# Reading a minibinder's interface with MrfF

The starting design was a 94-residue minibinder that laid its strands and their connecting loops against MrfF, from Citrobacter farmeri.

Target sequence: MDINIDGTIVANGSCSFNQGNSVTIDFDAVTLKNTGGNTVALQGDYQRPLVSTFTCTGDTTGLLQMRFTSSSESYETYSGTKVLGTDKGIVGIELLANGNPQNMGEWFNVDQNAQPNLQVKLVQVSTTNSSNVVNGDTFTASGTLTLAFN

Starting design: DIDFLKGVFEEFADEGVTIDAAVERKDKDGNELLEVMVFLPNGDMLSFNLYKDGTLNVVYISKSGELLDADEYKVKDKDELVEVIERKVEEALQ

This is the structural model for those sequences.
Amino acid sequence: MDINIDGTIVANGSCSFNQGNSVTIDFDAVTLKNTGGNTVALQGDYQRPLVSTFTCTGDTTGLLQMRFTSSSESYETYSGTKVLGTDKGIVGIELLANGNPQNMGEWFNVDQNAQPNLQVKLVQVSTTNSSNVVNGDTFTASGTLTLAFN
Amino acid sequence: DIDFLKGVFEEFADEGVTIDAAVERKDKDGNELLEVMVFLPNGDMLSFNLYKDGTLNVVYISKSGELLDADEYKVKDKDELVEVIERKVEEALQ
């Protein structure tokens, strides 16, 4: 089972992302256990780096912020955090900044001189197998990471 | 009734149980169910999937993502439903 995250990186002002405007993350093999045909549990701990380094010019201070969004602006919930849904449900994608969960759709502060270590983590958002997912199926999701002065 | 289920779990809030999701869903066969997912204070998760025919599926997932328990119950009324939920939550809190 492969989960692919495609992203757009947008920066404004005097900053730009060093890795260009697109990132793809592949979690490779992801395991789901079926507990009765209709109930599934994500098995294991899956986390990958999200490359997000940027370069700013000049002495810029103030409210430099990041936000992770989906095109639908509709989010799942995991442990009180808004997370990115996948096309087949069950699994969501949590953004971590320096190990701390970040709400999708909400700006969080970043420091251009101590840039955050971003990770994405797979989390269980439902146990209901609404899409008849089986081992070997592919999940997809897409989001936009935005860097801006606000 | 999803509001009734939420009320049952909210009585455990003082013990550190938090509702993560409480939604109406359909499974792969089109059967309607109510899904309530809760977190325990240790970070483990319980999922309760209640079907209209009184079938209740209960799943326990550890914070490390390991499925540790899966049970099925048949409840005939609200009193029996509450009894099963309370027992499963209390067992998980030990």

All structures and changes in binding described here were computed, not measured.

Binder E35, S47 and N49 hydrogen-bonded to the target loop spanning S126 to T128, with binder M37 resting alongside. Binder D20, F39 and M45 gathered around the target's T77, Y78 and S79, while binder D27 and K28 met the target's N38. Mutations below always refer to the binder.

## Trial 1: T18I + F39Y + M45F

Loop residue T18 had no steady contact. F39, on strand 2, lay against target Y78 and S79, and M45, on strand 3, against Y78. The variant was predicted to bind less strongly than the starting design.

I18 found no partner, Y39 touched only target S79, and F45 rested on target Q124. Losing cover over the target's Y78 ring may have been the cost.

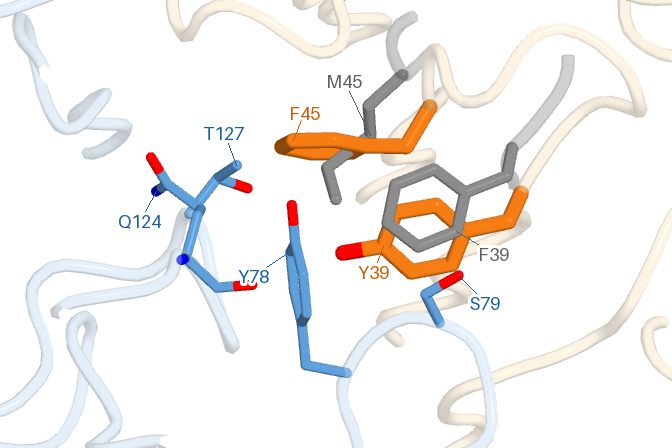
F39Y and M45F near target Y78, S79 and Q124, with old side chains gray, new ones orange and target residues blue. Dashes in these pictures mark polar contacts in a single prediction; the discussion ignores those that don't recur across predictions.

## Trial 2: D20M + K26R + K28E

D20 hydrogen-bonded to the backbone of target S79, and K26's backbone to target S130. K28 engaged target N38, N129 and N132. The modelled interface after these mutations was much less stable.

The variant could not be placed reliably. Removing D20's polar group or reversing the charge at 28 could each have contributed.

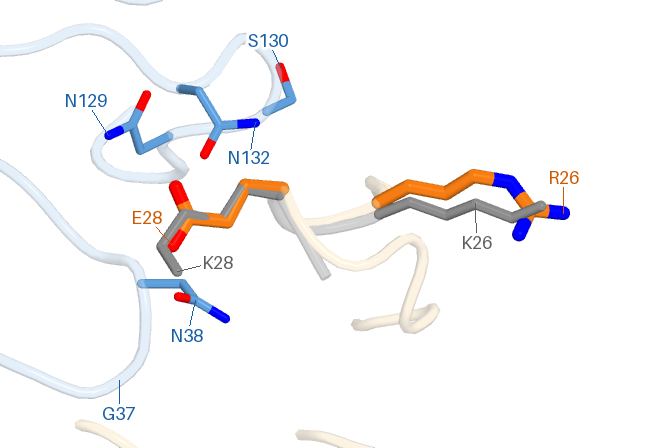
K28E and K26R beside target N38, N129, S130 and N132.

## Trial 3: V38A + F39Y + A70D

V38, on strand 2, had no steady contact, F39 lay against target Y78 and S79, and A70, on strand 5, against target T35. On this prediction, the mutations would make binding stronger, and all three were carried forward.

Y39 kept phenylalanine's contacts and added a hydrogen bond to target S79's backbone. A38 stayed off the interface, D70 grazed it, and binder R25 gained a salt bridge with target E76. Tyrosine plausibly suited this partly polar patch, although trial 1 showed that it did not guarantee a gain.

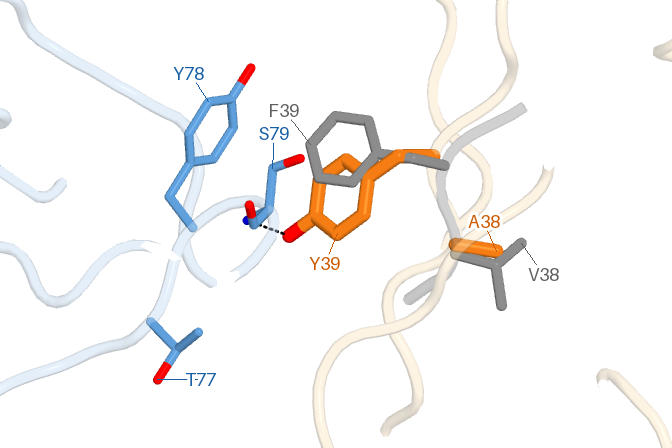
F39Y and V38A with target T77, Y78 and S79.

## Trial 4: R25Y + K28M + M45Y

R25, on strand 1, paired with target E76. K28 nestled among target G36 to N38 and bonded backbone to backbone with target N129, while M45 now rested on target Q124. With these mutations, engagement was expected to be severely impaired.

Y45 hydrogen-bonded to target Q124, but Y25 could not form the salt bridge and M28 lost the backbone bond. Removing two positive charges probably outweighed the new contact.

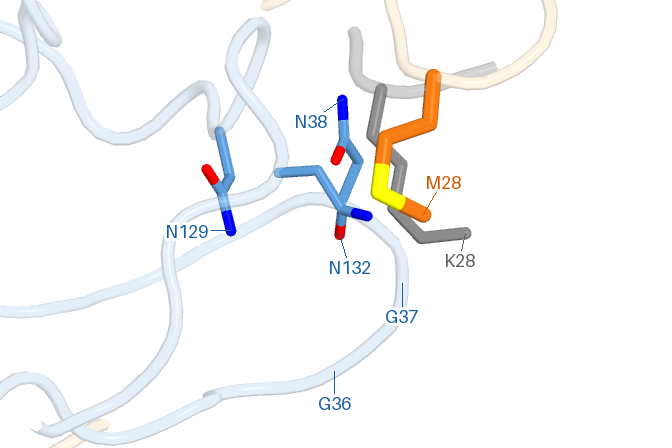
K28M beside target G36, G37, N38 and N129.

## Trial 5: D20N + R25D + E35F

D20 bonded to the backbone of target S79 and G80, and R25 paired with target E76. E35, on strand 2, hydrogen-bonded along target S126 to T128. The variant was predicted to bind far less strongly than the best design so far.

No dependable arrangement emerged. Aspartate at 25 would likely repel target E76, and a phenyl ring at 35 cannot replace a carboxylate's hydrogen bonds.

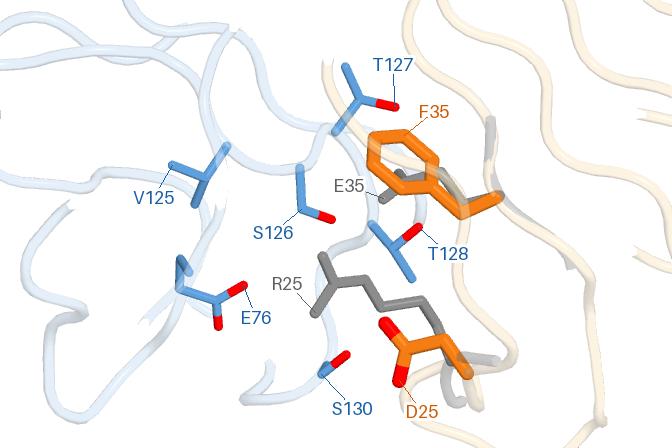
E35F and R25D laid onto the earlier design's pose, near target E76 and S126 to T128.

## Trial 6: F9R + E11K + S64N

F9 and E11, on helix 1, had no steady contact, and loop residue S64 only brushed target G44. The modelled interface was more stable, and this variant became the best design so far.

R9 and K11 remained off the interface, and N64 skimmed target L42 to G44. Elsewhere, binder T18 gained a hydrogen bond to target S79, while binder Y39 lost its bond there. The mutated residues' contacts do not explain the gain.

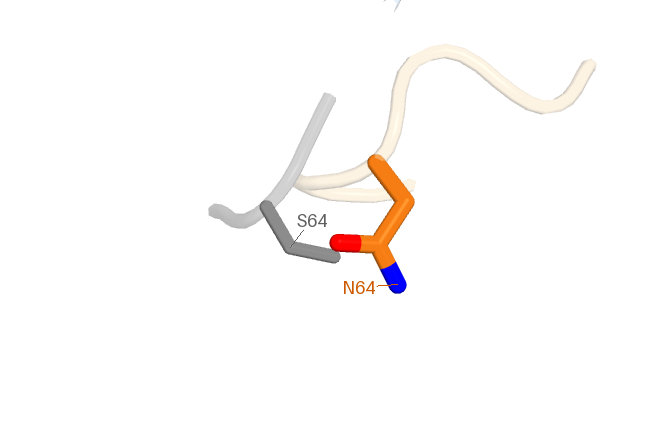
S64N, with no target residue near enough to draw.

## Trial 7: T18Y + R25H + Y39T

T18 hydrogen-bonded to target S79, and R25 paired with target E76. Y39 covered target Y78 and S79 and now bonded to target Q124's backbone. On this prediction, binding would become much weaker.

Y18 and the new threonine at 39 merely rested on target S79, and H25 formed no salt bridge. The shorter side chains at 25 and 39 probably could not reach their former partners.

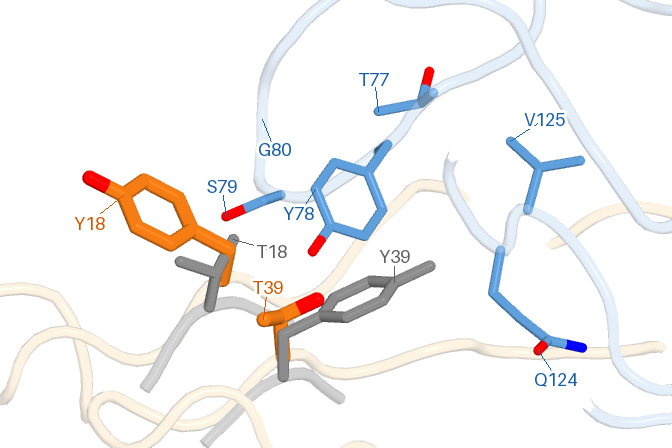
Y39T and T18Y near target Y78, S79 and Q124.

## Trial 8: D20Q + L33F + L67G

D20 bonded to the backbone of target S79 and G80. L33, on strand 2, grazed target T128, and loop residue L67 grazed target N34. Engagement was expected to be roughly preserved, and the mutations were not kept.

Q20 hydrogen-bonded along the target backbone from T77 to G80, F33 leaned on target T128, and G67 made little contact. Binder T18 lost its hydrogen bond, so gains and losses may have cancelled.

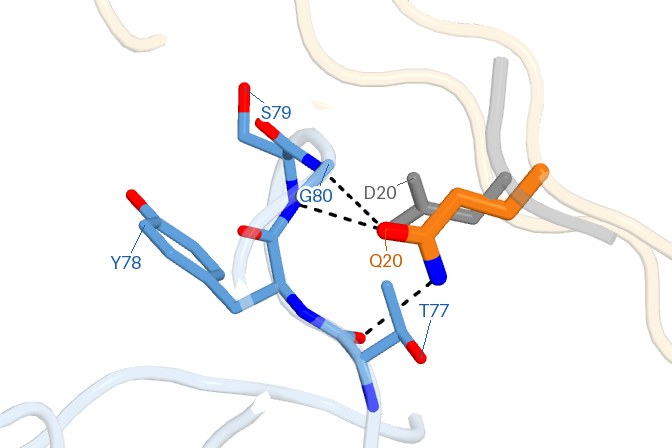
D20Q beside target T77 to G80.

## Trial 9: D20E + E35H + L67F

D20 held the backbone of target S79 and G80, E35 bonded along target S126 to T128, and L67 was peripheral. Predicted binding was far weaker than for the best design so far.

E20 retained the backbone bonds and F67 spread over target K33 to T35 and T39 to A41, but H35 scarcely reached its loop. The added hydrophobic contact apparently could not repay the lost hydrogen bonds at 35.

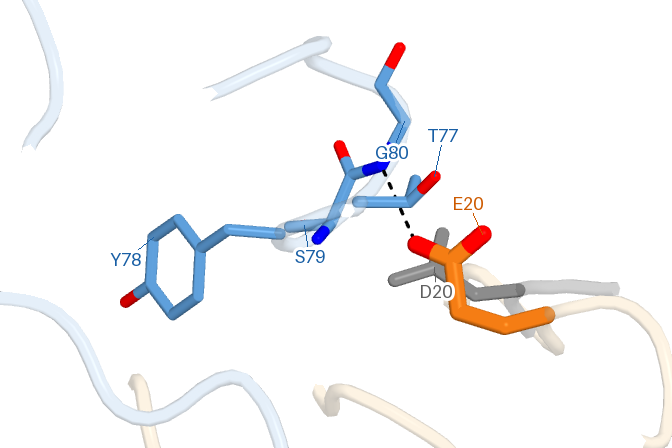
D20E beside target T77 to G80.

## Trial 10: S47Y + E66A + L67K

S47, on strand 3, hydrogen-bonded to target T127, while loop residues E66 and L67 only brushed the target. The modelled interface was much less stable.

The prediction gave no trustworthy placement. A bulky tyrosine may have crowded target T127 where serine fitted closely, though the other mutations cannot be excluded.

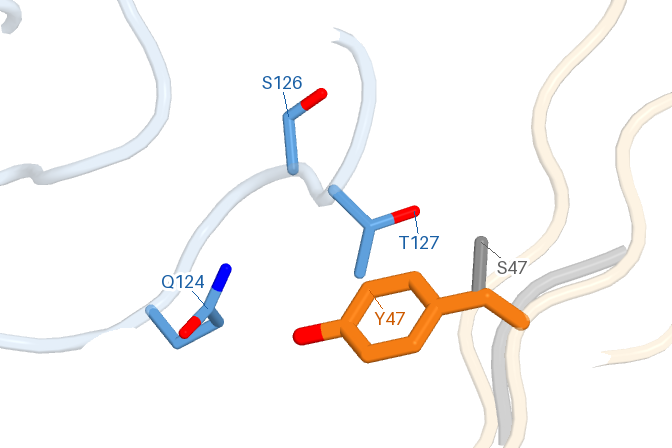
S47Y laid onto the earlier design's pose, near target Q124, S126 and T127.

## Trial 11: E35D + Y39R + M45K

E35 bonded to both side chains and backbone in target S126 to T128. Y39 covered target Y78 and S79, and M45 rested on target Q124. On this prediction, the mutations would weaken binding greatly.

D35 kept the side-chain bonds but lost those to the backbone, plausibly because it is one carbon shorter. R39 lost target Y78 and Q124. K45 reached target Y78 and S79, evidently without compensating.

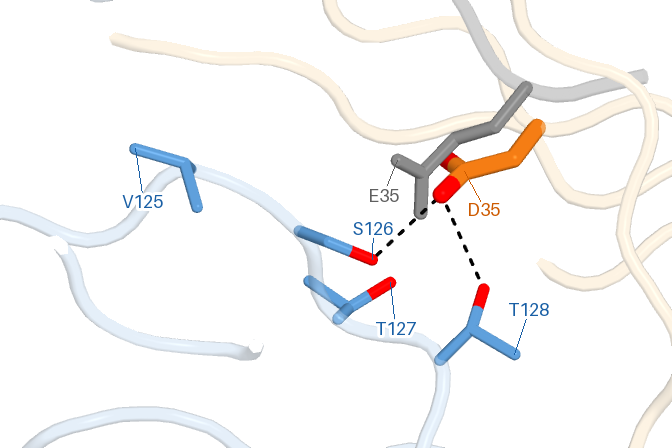
E35D beside target V125 to T128.

## Trial 12: T18L + K28N + N64S

T18 hydrogen-bonded to target S79, K28's backbone bonded to target N38 and N129, and N64 skimmed the target. Engagement was expected to be impaired, and the variant was set aside.

L18, lacking a hydroxyl, only touched target S79. N28 traded the backbone bonds for side-chain bonds to target N38 and N132, and S64 stayed marginal. The trade may have anchored the binder's loop less well.

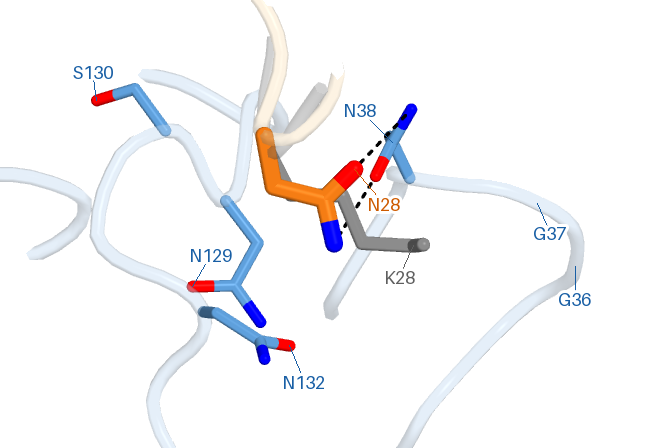
K28N beside target N38, N129 and N132.

## Trial 13: R9F + Y39F + N64S

These mutations restored three starting residues. R9 had no steady contact, N64 was marginal, and Y39 bonded to target Q124's backbone. The variant was predicted to bind far less strongly than the best design so far.

F9 and S64 still made little or no contact. F39 covered target Y78 and S79 but lost the hydrogen bond, and binder T18 left target S79. This suggests a role for the tyrosine hydroxyl, although much of trial 6 was undone too.

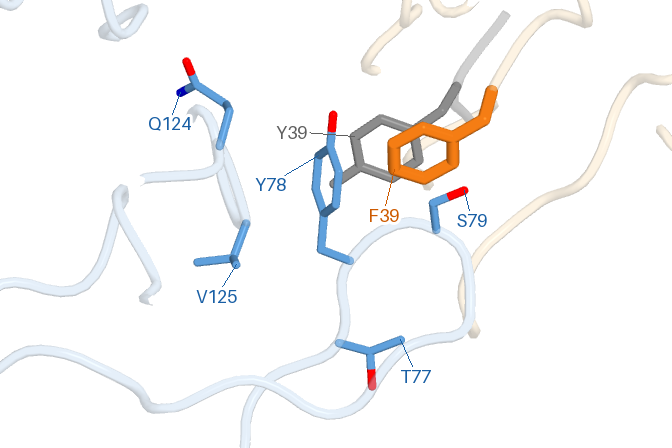
Y39F near target Y78, S79 and Q124.

## Trial 14: T18H + D29Q + Y39Q

T18 hydrogen-bonded to target S79, loop residue D29 grazed target N38, and Y39 bridged target Y78 and Q124. The modelled interface was less stable.

Q29 gained a hydrogen bond to target N38, but H18 lost threonine's. Q39 still touched target Y78 and S79 without bonding to Q124, so it was probably only a partial substitute for tyrosine.

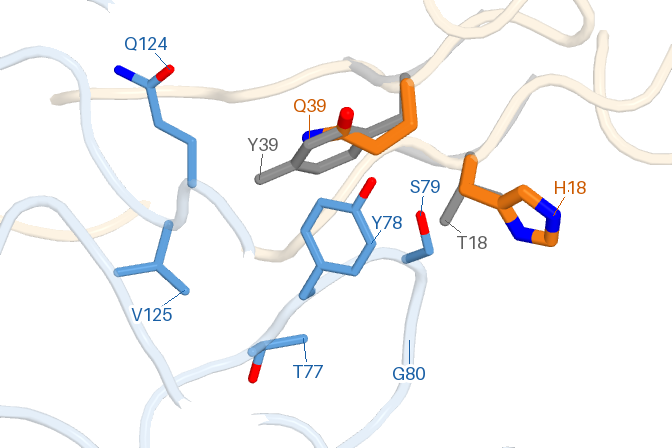
Y39Q and T18H near target Y78, S79 and Q124.

## Trial 15: D27K + E35D + S47Q

D27, on strand 1, lay against target N38, while E35 and S47 held the target's S126 to T128 loop. On this prediction, binding would be much weaker.

No reliable complex was obtained. Shortening residue 35 while lengthening residue 47 plausibly upset their shared grip, and the charge reversal at 27 may have added to that.

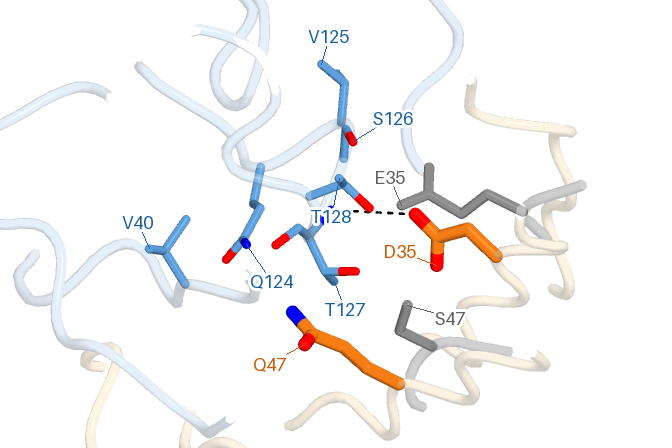
E35D and S47Q beside target Q124 to T128.

## Trial 16: R25H + Y39S + V59T

R25 paired with target E76, Y39 covered target Y78 and S79, and V59, on strand 4, touched target T39. Engagement was expected to be severely impaired.

H25 hydrogen-bonded to target S126 but formed no salt bridge. S39 touched only target S79, and T59 made little contact. As in trial 7, lost charge and reach were the likely causes.

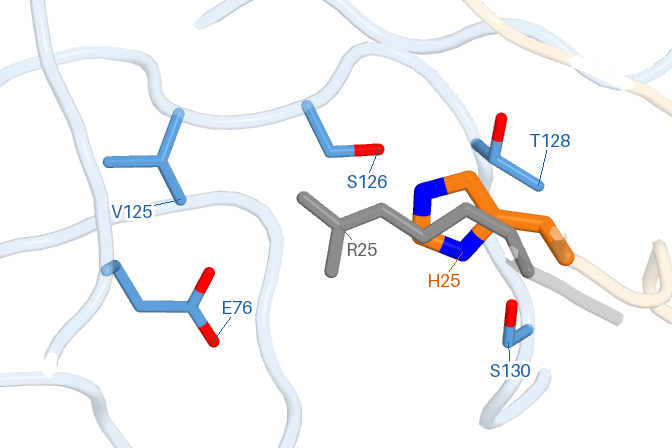
R25H near target E76, S126 and T128.

## The final design

The best design overall came from trial 6 and carried F9R + E11K + V38A + F39Y + S64N + A70D. It was predicted to bind far more strongly than the starting design, with a confidently modelled interface.

Final design: DIDFLKGVREKFADEGVTIDAAVERKDKDGNELLEVMAYLPNGDMLSFNLYKDGTLNVVYISKNGELLDDDEYKVKDKDELVEVIERKVEEALQ

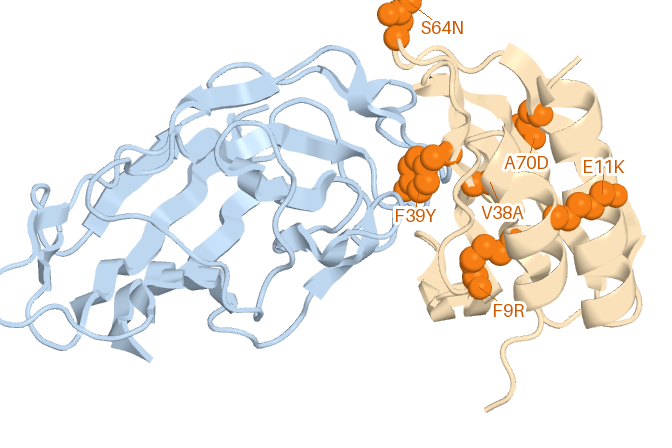
The final complex, with the target pale blue, the binder pale orange and side chains that differ from the start as orange spheres.

## What MrfF wants from a binder

No mutation was tested alone, so these preferences are inferences. At the target's S126 to T128 loop, the predictions favor a long carboxylate at binder position 35 and a small hydroxyl at 47. Near target Y78, S79 and Q124, they favor tyrosine at 39, threonine at 18 and methionine at 45. Position 20 appears to need a side chain that bonds to the target backbone, with aspartate or glutamine both workable.

The predictions also favor arginine at 25, facing target E76, and lysine at 28, beside target N38 and N129. Binder M37, V59 and I61 supplied hydrophobic contact, though only V59 was varied. Avoid shortening residues 35 or 39, enlarging 47, removing the positive charges at 25 and 28, or giving up central hydrogen bonds for extra bulk at the rim.